Shaping a nanobody against a YlxR domain-containing protein

A helix-borne glutamate, hydrogen-bonded to the starting nanobody's CDR2 loop, marks this site on a YlxR domain-containing protein from Bacillota. Nearby, the CDR3 loop pairs backbone to backbone with a target strand and the turn leading into it.

Target sequence: MKKIPMRMCVVTRERYPKMELLRIVKTSDGIVVDKTGKVNGHGCYIKRDIEVLNKARKNKILNRIFECDIDESIYEEIEKNID

Starting nanobody (VHH) sequence: EVQLVESGGGVVQPGGSLRLSCAASGFTFSDYSMYWYRQAAGIERELIAYIASAGATRYVDSVKGRFTISRDNSENTMYLQMNSLRAEDTGLYYCARARYPGLVIFPSASSFDHWGQGTLVTVSS

Predicted structure:
């Protein structure tokens, strides 16, 4: 029986297959756009969708989750990994 | 086993241009954010630019509009095109790799595990 891991997108609040999501992890040194899924730590997931990313940017969702300022380069990095 | 080798430094007049290269080996280059730092004599190393693994770029204000960072993942090489050079750009230029794949560092962080030896840029009339 094959199991497909599901995770909640923090923007839409809905669950998707993990492969449809990007994992974002805050570390002591910076923010990781975790393309491998193997960065140690607890993070959040964002659906691979430009409209979802734009909503996250507009509503400062990552700022709230990570309790820090989110540099625009983080959003640009996420955007380039969507497609 | 991880190696970063800078090249392209030299002596140039104010207003001139140089192109620096950082040749990388021993790791999957395309997975890592890469950074340029410079160090003038007697002062601390400063971040000047970075390019994230997916290609996003950021520059400090003192080099914006004059320097362009780029990468060629097929050649495992990062570049820094430096135009309109000034005397205050003189220093050793180092490339660095972020500690983890996909890491974009905080501006105040110093979490790098690999550095090159540096390439000297001298801007003098």
């Amino acid at each position: 029986m094959k199991k497909i891991p599901m995770r909640m997108c923090v923007v839409t609040r809905e669950r998707y297959p993990k492969m449809e999501l990007l994992r974002i992890v805050k570390t002591s040194d910076g923010i990781v756009v975790d393309k491998t899924g193997k960065v140690n730590g607890h993070g959040c997931y964002i659906k691979r969708d430009i409209e979802v990313l734009n909503k996250a940017r507009k509503n400062k969702i990552l700022n709230r989750i990570f309790e820090c300022d989110i540099d625009e380069s983080i959003y640009e990095e996420i955007e380039k990994n969507i497609d | 086993e991880v190696q970063l080798v800078e090249s392209g430094g030299g002596v140039v007049q104010p207003g001139g241009s140089l192109r620096l290269s950082c040749a990388a080996s021993g790791f999957t280059f395309s997975d890592y954010s890469m950074y340029w730092y410079r160090q003038a004599a007697g002062i601390e190393r400063e971040l000047i630019a970075y390019i994230a693994s997916a290609g996003a770029t950021r520059y400090v204000d003192s080099v914006k509009g004059r320097f362009t960072i780029s990468r060629d993942n097929s050649e495992n090489t990062m570049y820094l095109q430096m135009n309109s050079l000034r005397a205050e750009d003189t220093g050793l230029y180092y490339c660095a790799r972020a500690r983890y794949p996909g890491l974009v560092i905080f501006p105040s962080a110093s979490s790098f595990d690999h550095w090159g030896q540096g390439t000297l840029v001298t801007v003098s009339s």

With each chain numbered sequentially, the target's glutamate is Glu77, its strand includes Ile31 and Val33, and its turn carries Asp29. All structures and effects on binding here come from computation rather than experiment. Each variant is made from and compared with the parent, the best design so far.

What happens with R58Y and R99L together? The binder's Arg58, in CDR2, forms a salt bridge with target Asp71, while Arg99, in CDR3, has no lasting contact.

Prediction: Computed binding goes up sharply, and this variant becomes the parent. Tyr58 rests against target Asp71 and Leu99 against Asp29, while the binder's Gly55 and Ala56 gain backbone hydrogen bonds to Glu77. Packing may suit these spots better than long, charged side chains, but neither swap can be credited alone.

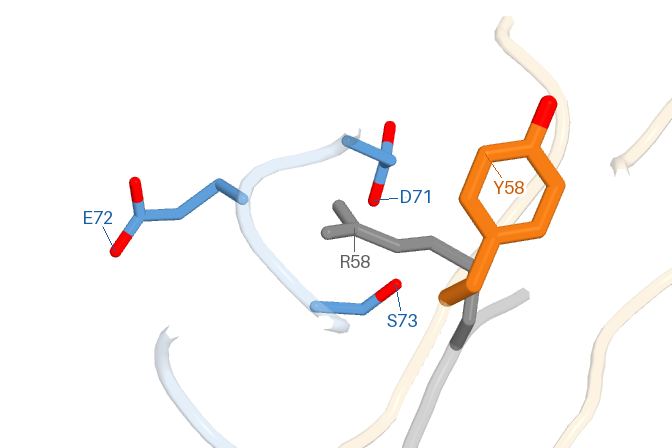
R58Y near target Asp71, Glu72 and Ser73, with the old side chain gray, the new one orange and target residues blue. The close-ups each come from a single predicted structure, whose polar contacts are dashed; the description keeps to bonds found in a majority of the models.

What does T57E do in CDR2, where Thr57 only grazes target Ser73 and Glu76?

Prediction: Computed binding is about level, and the parent stays. Glu57 grazes the same residues, probably too lightly for its charge to matter.

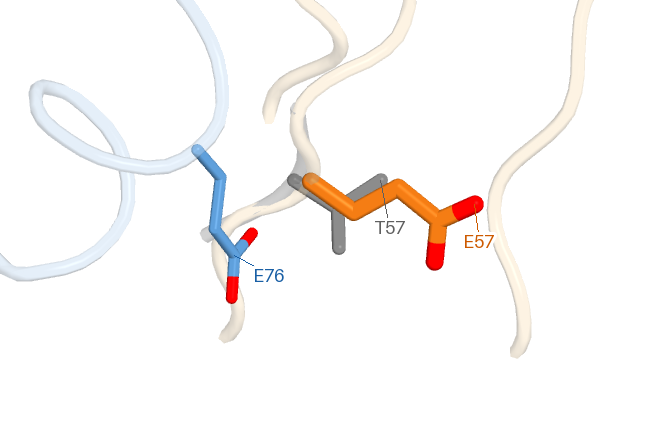
T57E beside target Glu76.

How does G102Y fare in CDR3, where Gly102 shares a backbone hydrogen bond with target Val33?

Prediction: The modelled interface improves, and the swap is kept. Tyr102 retains that bond and adds packing against target Lys35, which seems to outweigh the lost contact between binder Tyr100 and target Val32.

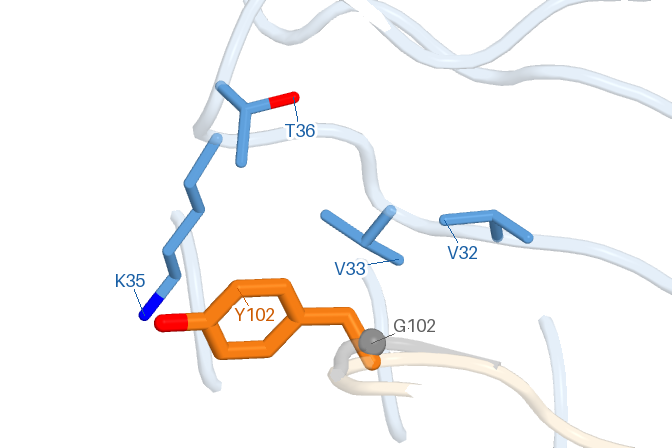
G102Y with target Val32, Val33, Lys35 and Thr36.

What about A56S with F106Y? In CDR2, Ala56 nestles against target Ser73, Glu76 and Glu77, its backbone bonded to Glu77. In CDR3, Phe106 contacts target Lys26, Asp29, Gly30, Ile31 and Cys68.

Prediction: The pair is computed to be strongly unfavorable and is dropped. Ser56 adds hydrogen bonds to Ser73 and Glu77, but binder Gly55 loses its own to Glu77, and Tyr106 loses packing with Lys26 and Asp29. Either new hydroxyl could be upsetting a close fit.

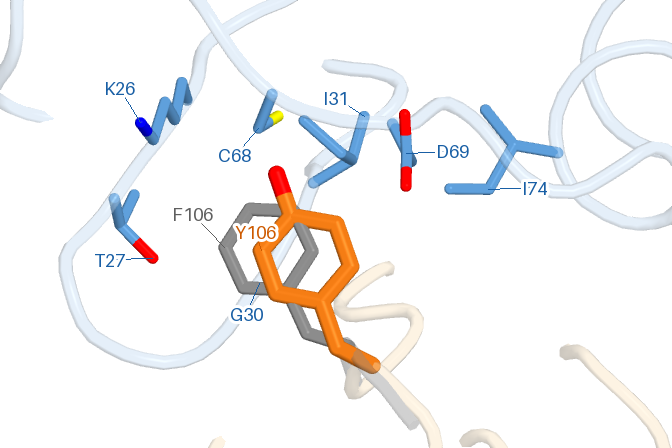
F106Y among target Lys26, Thr27, Gly30, Ile31, Cys68, Asp69 and Ile74.

What follows from A54G in CDR2? Ala54 touches target Lys80 and hydrogen-bonds to Glu77 through its backbone.

Prediction: Predicted affinity is lower, so alanine stays. Gly54 keeps the bond but loses Lys80, and binder Ser53 loses its backbone bond to Glu77. The methyl group probably both packs and steadies the loop.

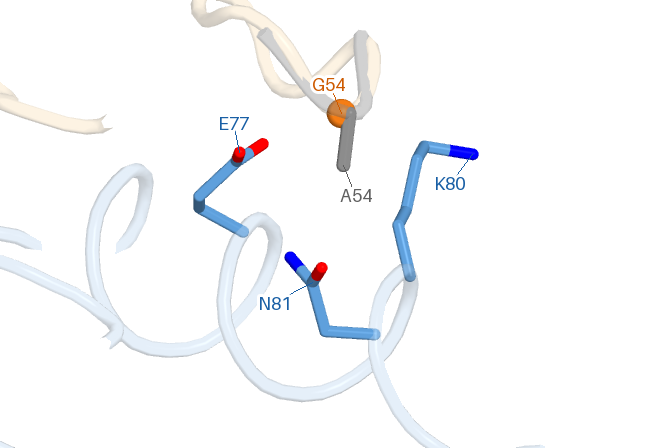
A54G near target Glu77, Lys80 and Asn81.

How does A56V play out, given that Ala56 lies against target Ser73, Glu76 and Glu77?

Prediction: The modelled interface deteriorates badly, and the parent stands. Val56 also reaches target Lys80, but the backbone bonds from binder positions 53, 55 and 56 to Glu77 disappear. The branched side chain likely pushes the loop out of place.

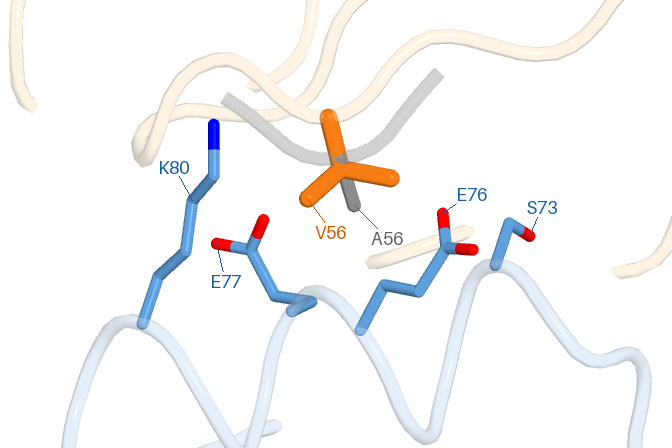
A56V with target Ser73, Glu76, Glu77 and Lys80.

What does F106I change, where the binder's ring spans the target's Asp29 turn, Lys26, Ile31 and Cys68?

Prediction: This variant is predicted to bind worse and is set aside. Ile106 merely brushes Ile31 and Cys68, suggesting that hydrophobicity cannot replace the reach of a flat ring.

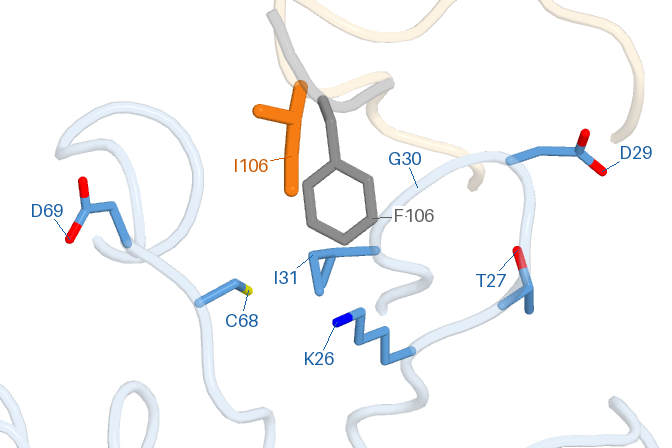
F106I among target Lys26, Thr27, Asp29, Gly30, Ile31, Cys68 and Asp69.

What comes of P101M in CDR3, where Pro101 hardly meets target Val32?

Prediction: Computed binding goes down steeply, so proline remains. Met101 only skims target Val32, Val33 and Thr36, and binder Tyr100 loses a hydrogen bond to Asp29. Proline's rigidity may hold the loop in shape.

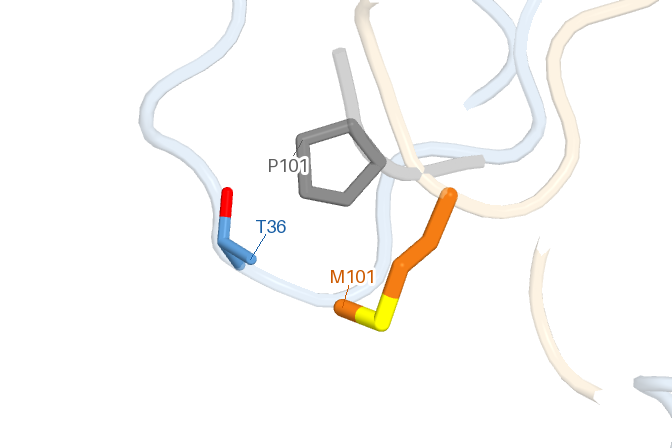
P101M beside target Thr36.

And L103Y, at a CDR3 leucine lying against target Asp29, Gly30 and Val32?

Prediction: The swap is computed to be highly unfavorable and is discarded. No reliable bound arrangement emerges, so there are no contacts to explain it, though the ring may be too large.

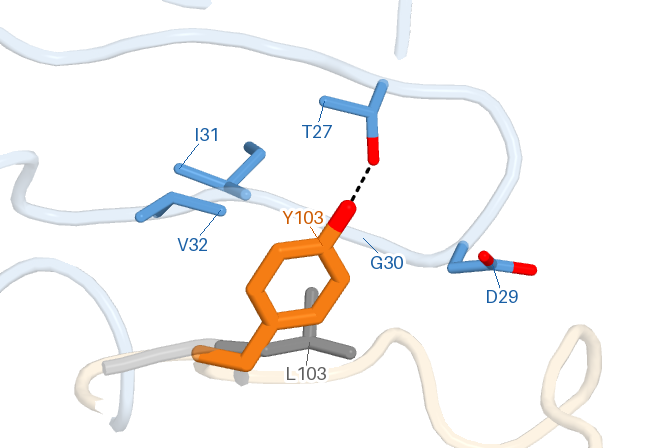
L103Y with target Thr27, Asp29, Gly30, Ile31 and Val32.

What happens when Y58F removes the hydroxyl from the binder ring resting on target Asp71?

Prediction: Predicted affinity is essentially unchanged, and the parent keeps tyrosine. Phe58 also rests on Asp71, so the hydroxyl appears dispensable.

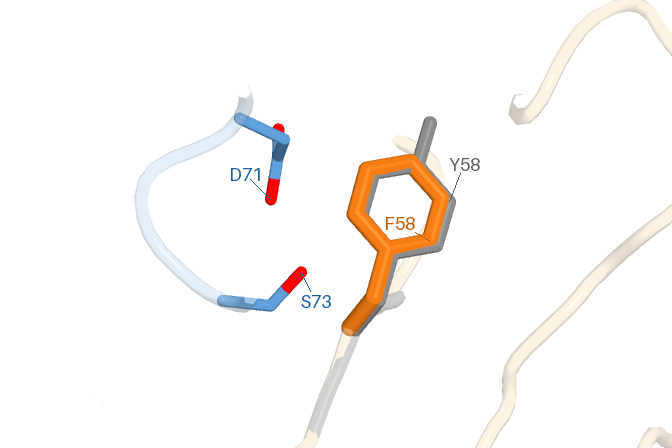
Y58F near target Asp71 and Ser73.

How does A56H fare, placing a ring where Ala56 meets target Ser73, Glu76 and Glu77?

Prediction: This variant is predicted to bind far worse and is not kept. It cannot be placed on the target with confidence, plausibly because the ring lacks room against the helix.

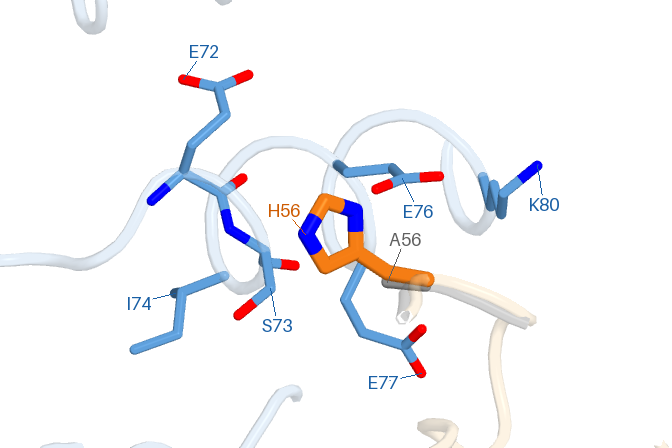
A56H laid onto the parent's pose, with target Glu72, Ser73, Ile74, Glu76, Glu77 and Lys80.

What about A56K, which puts a positive charge where Ala56 touches the target's acidic Glu76 and Glu77?

Prediction: Predicted affinity is much lower, and alanine stays. The bound position is again uncertain. As with valine and histidine, bulk is the likely problem, despite the complementary charge.

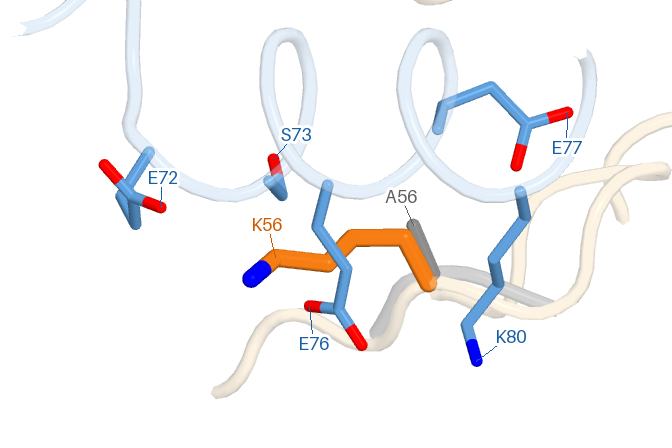
A56K laid onto the parent's pose, with target Glu72, Ser73, Glu76, Glu77 and Lys80.

What does I105H do in CDR3, where Ile105 lightly brushes target Asp29 and Gly30?

Prediction: The swap is computed to be favorable and joins the parent. His105 touches the same residues just as lightly, so the contacts do not explain the gain.

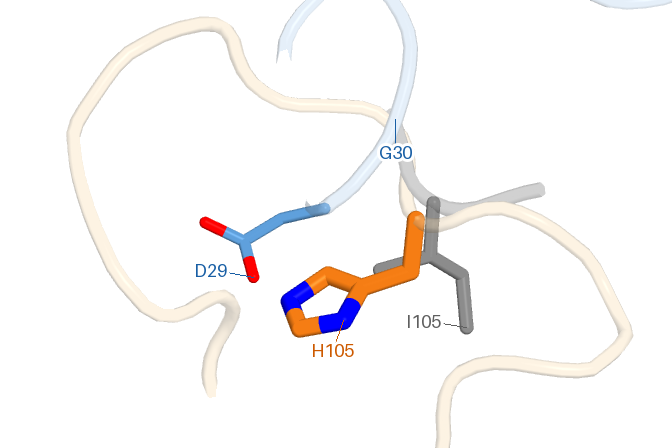
I105H beside target Asp29 and Gly30.

What results from L99F, where the binder's Leu99 leans on target Asp29?

Prediction: The modelled interface deteriorates greatly, so leucine is retained. Phe99 scarcely meets Asp29, and binder Phe106 loses its backbone bond to Asp29 along with its packing there and on Lys26. The larger side chain may shift CDR3 off the turn.

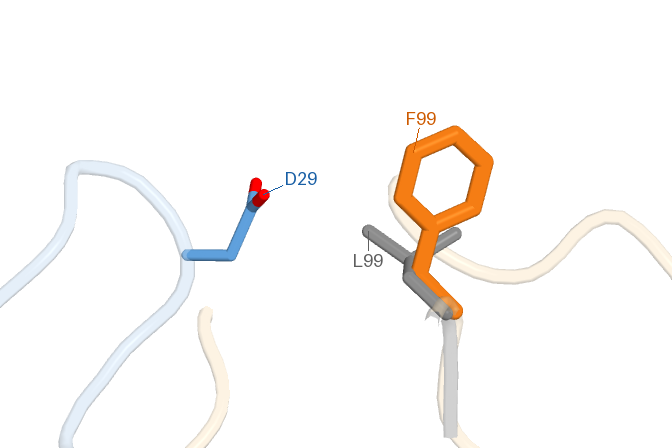
L99F beside target Asp29.

How does Y102Q turn out? The binder's Tyr102 pairs with the backbone of target Val33 and lies against Lys35.

Prediction: Computed binding goes down sharply, and the parent stands. Gln102 touches Val33 and Lys35 but lacks the backbone bond, which a flexible polar side chain may support less well than a ring.

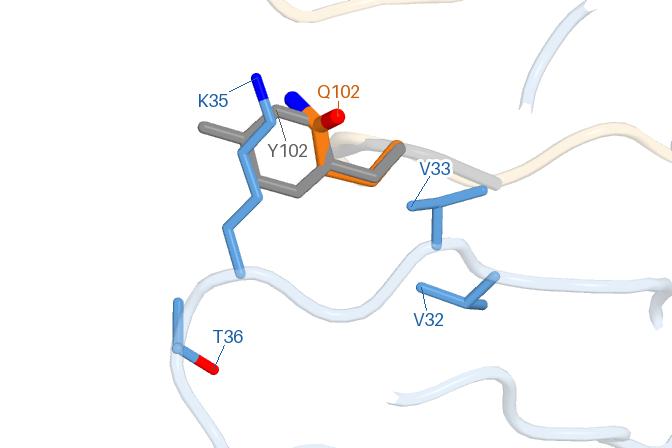
Y102Q with target Val32, Val33, Lys35 and Thr36.

What if Y102G returns that same tyrosine, with its contacts to target Val33 and Lys35, to glycine?

Prediction: The variant is predicted to bind worse, and tyrosine stays. Gly102 makes only faint contact with target Ile31, Val32 and Val33. Glycine did form the backbone bond earlier, so the ring's packing on Lys35 is the more consistent explanation.

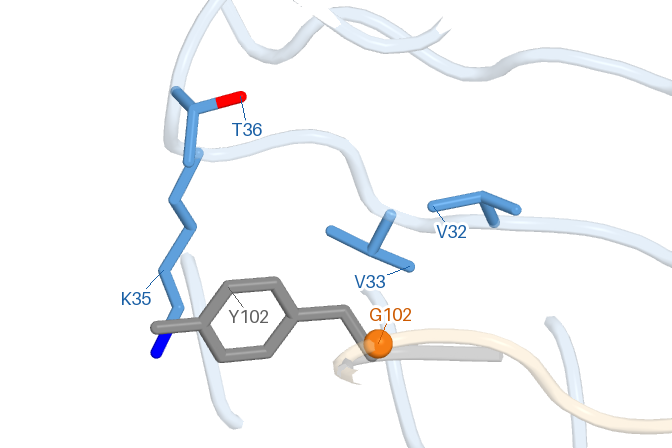
Y102G with target Val32, Val33, Lys35 and Thr36.

What does T57W bring, where the binder's Thr57 skims target Ser73 and Glu76?

Prediction: Computed binding holds about steady, and the parent is unchanged. Trp57 only brushes Ser73, suggesting that this side chain points largely away from the target.

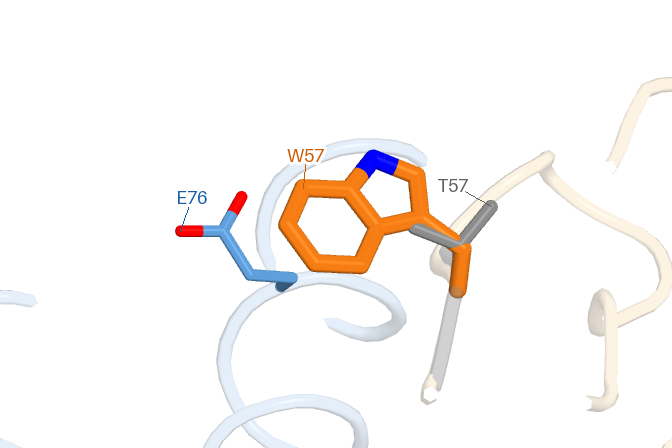
T57W beside target Glu76.

The best design overall carries R58Y, R99L, G102Y and I105H. It is predicted to bind far better than the start, with a confidently modelled interface.

Its sequence: EVQLVESGGGVVQPGGSLRLSCAASGFTFSDYSMYWYRQAAGIERELIAYIASAGATYYVDSVKGRFTISRDNSENTMYLQMNSLRAEDTGLYYCARALYPYLVHFPSASSFDHWGQGTLVTVSS

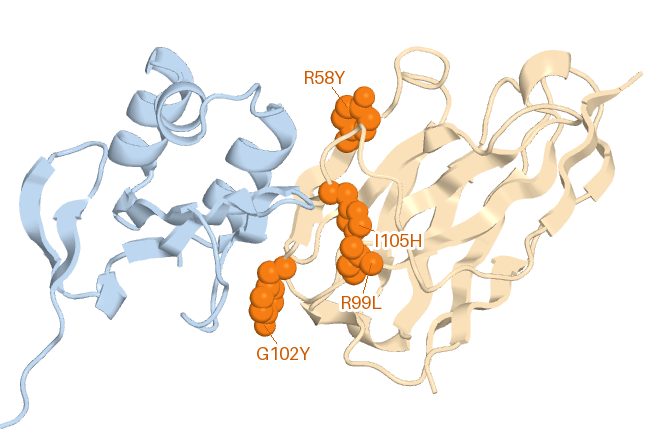
The whole final complex, with the target pale blue, the binder pale orange and side chains that differ from the start as orange spheres.

Along the target's helix, the predictions favor a compact CDR2 whose backbone, from Ser53 to Ala56, hydrogen-bonds to target Glu77. Alanine suits binder positions 54 and 56, and either tyrosine or phenylalanine at 58 covers target Asp71. Position 57 accepts glutamate or tryptophan without benefit.

Along the strand and turn, they favor a CDR3 in which Tyr102, Val104 and Phe106 pair with the backbone of target Val33, Ile31 and Asp29. The preferred binder side chains are leucine at 99 and 103, proline at 101, tyrosine at 102, histidine at 105 and phenylalanine at 106. The predictions argue against glycine at 54, added bulk at 56, aromatic rings at 99 or 103, methionine at 101, and giving up the rings at 102 or 106.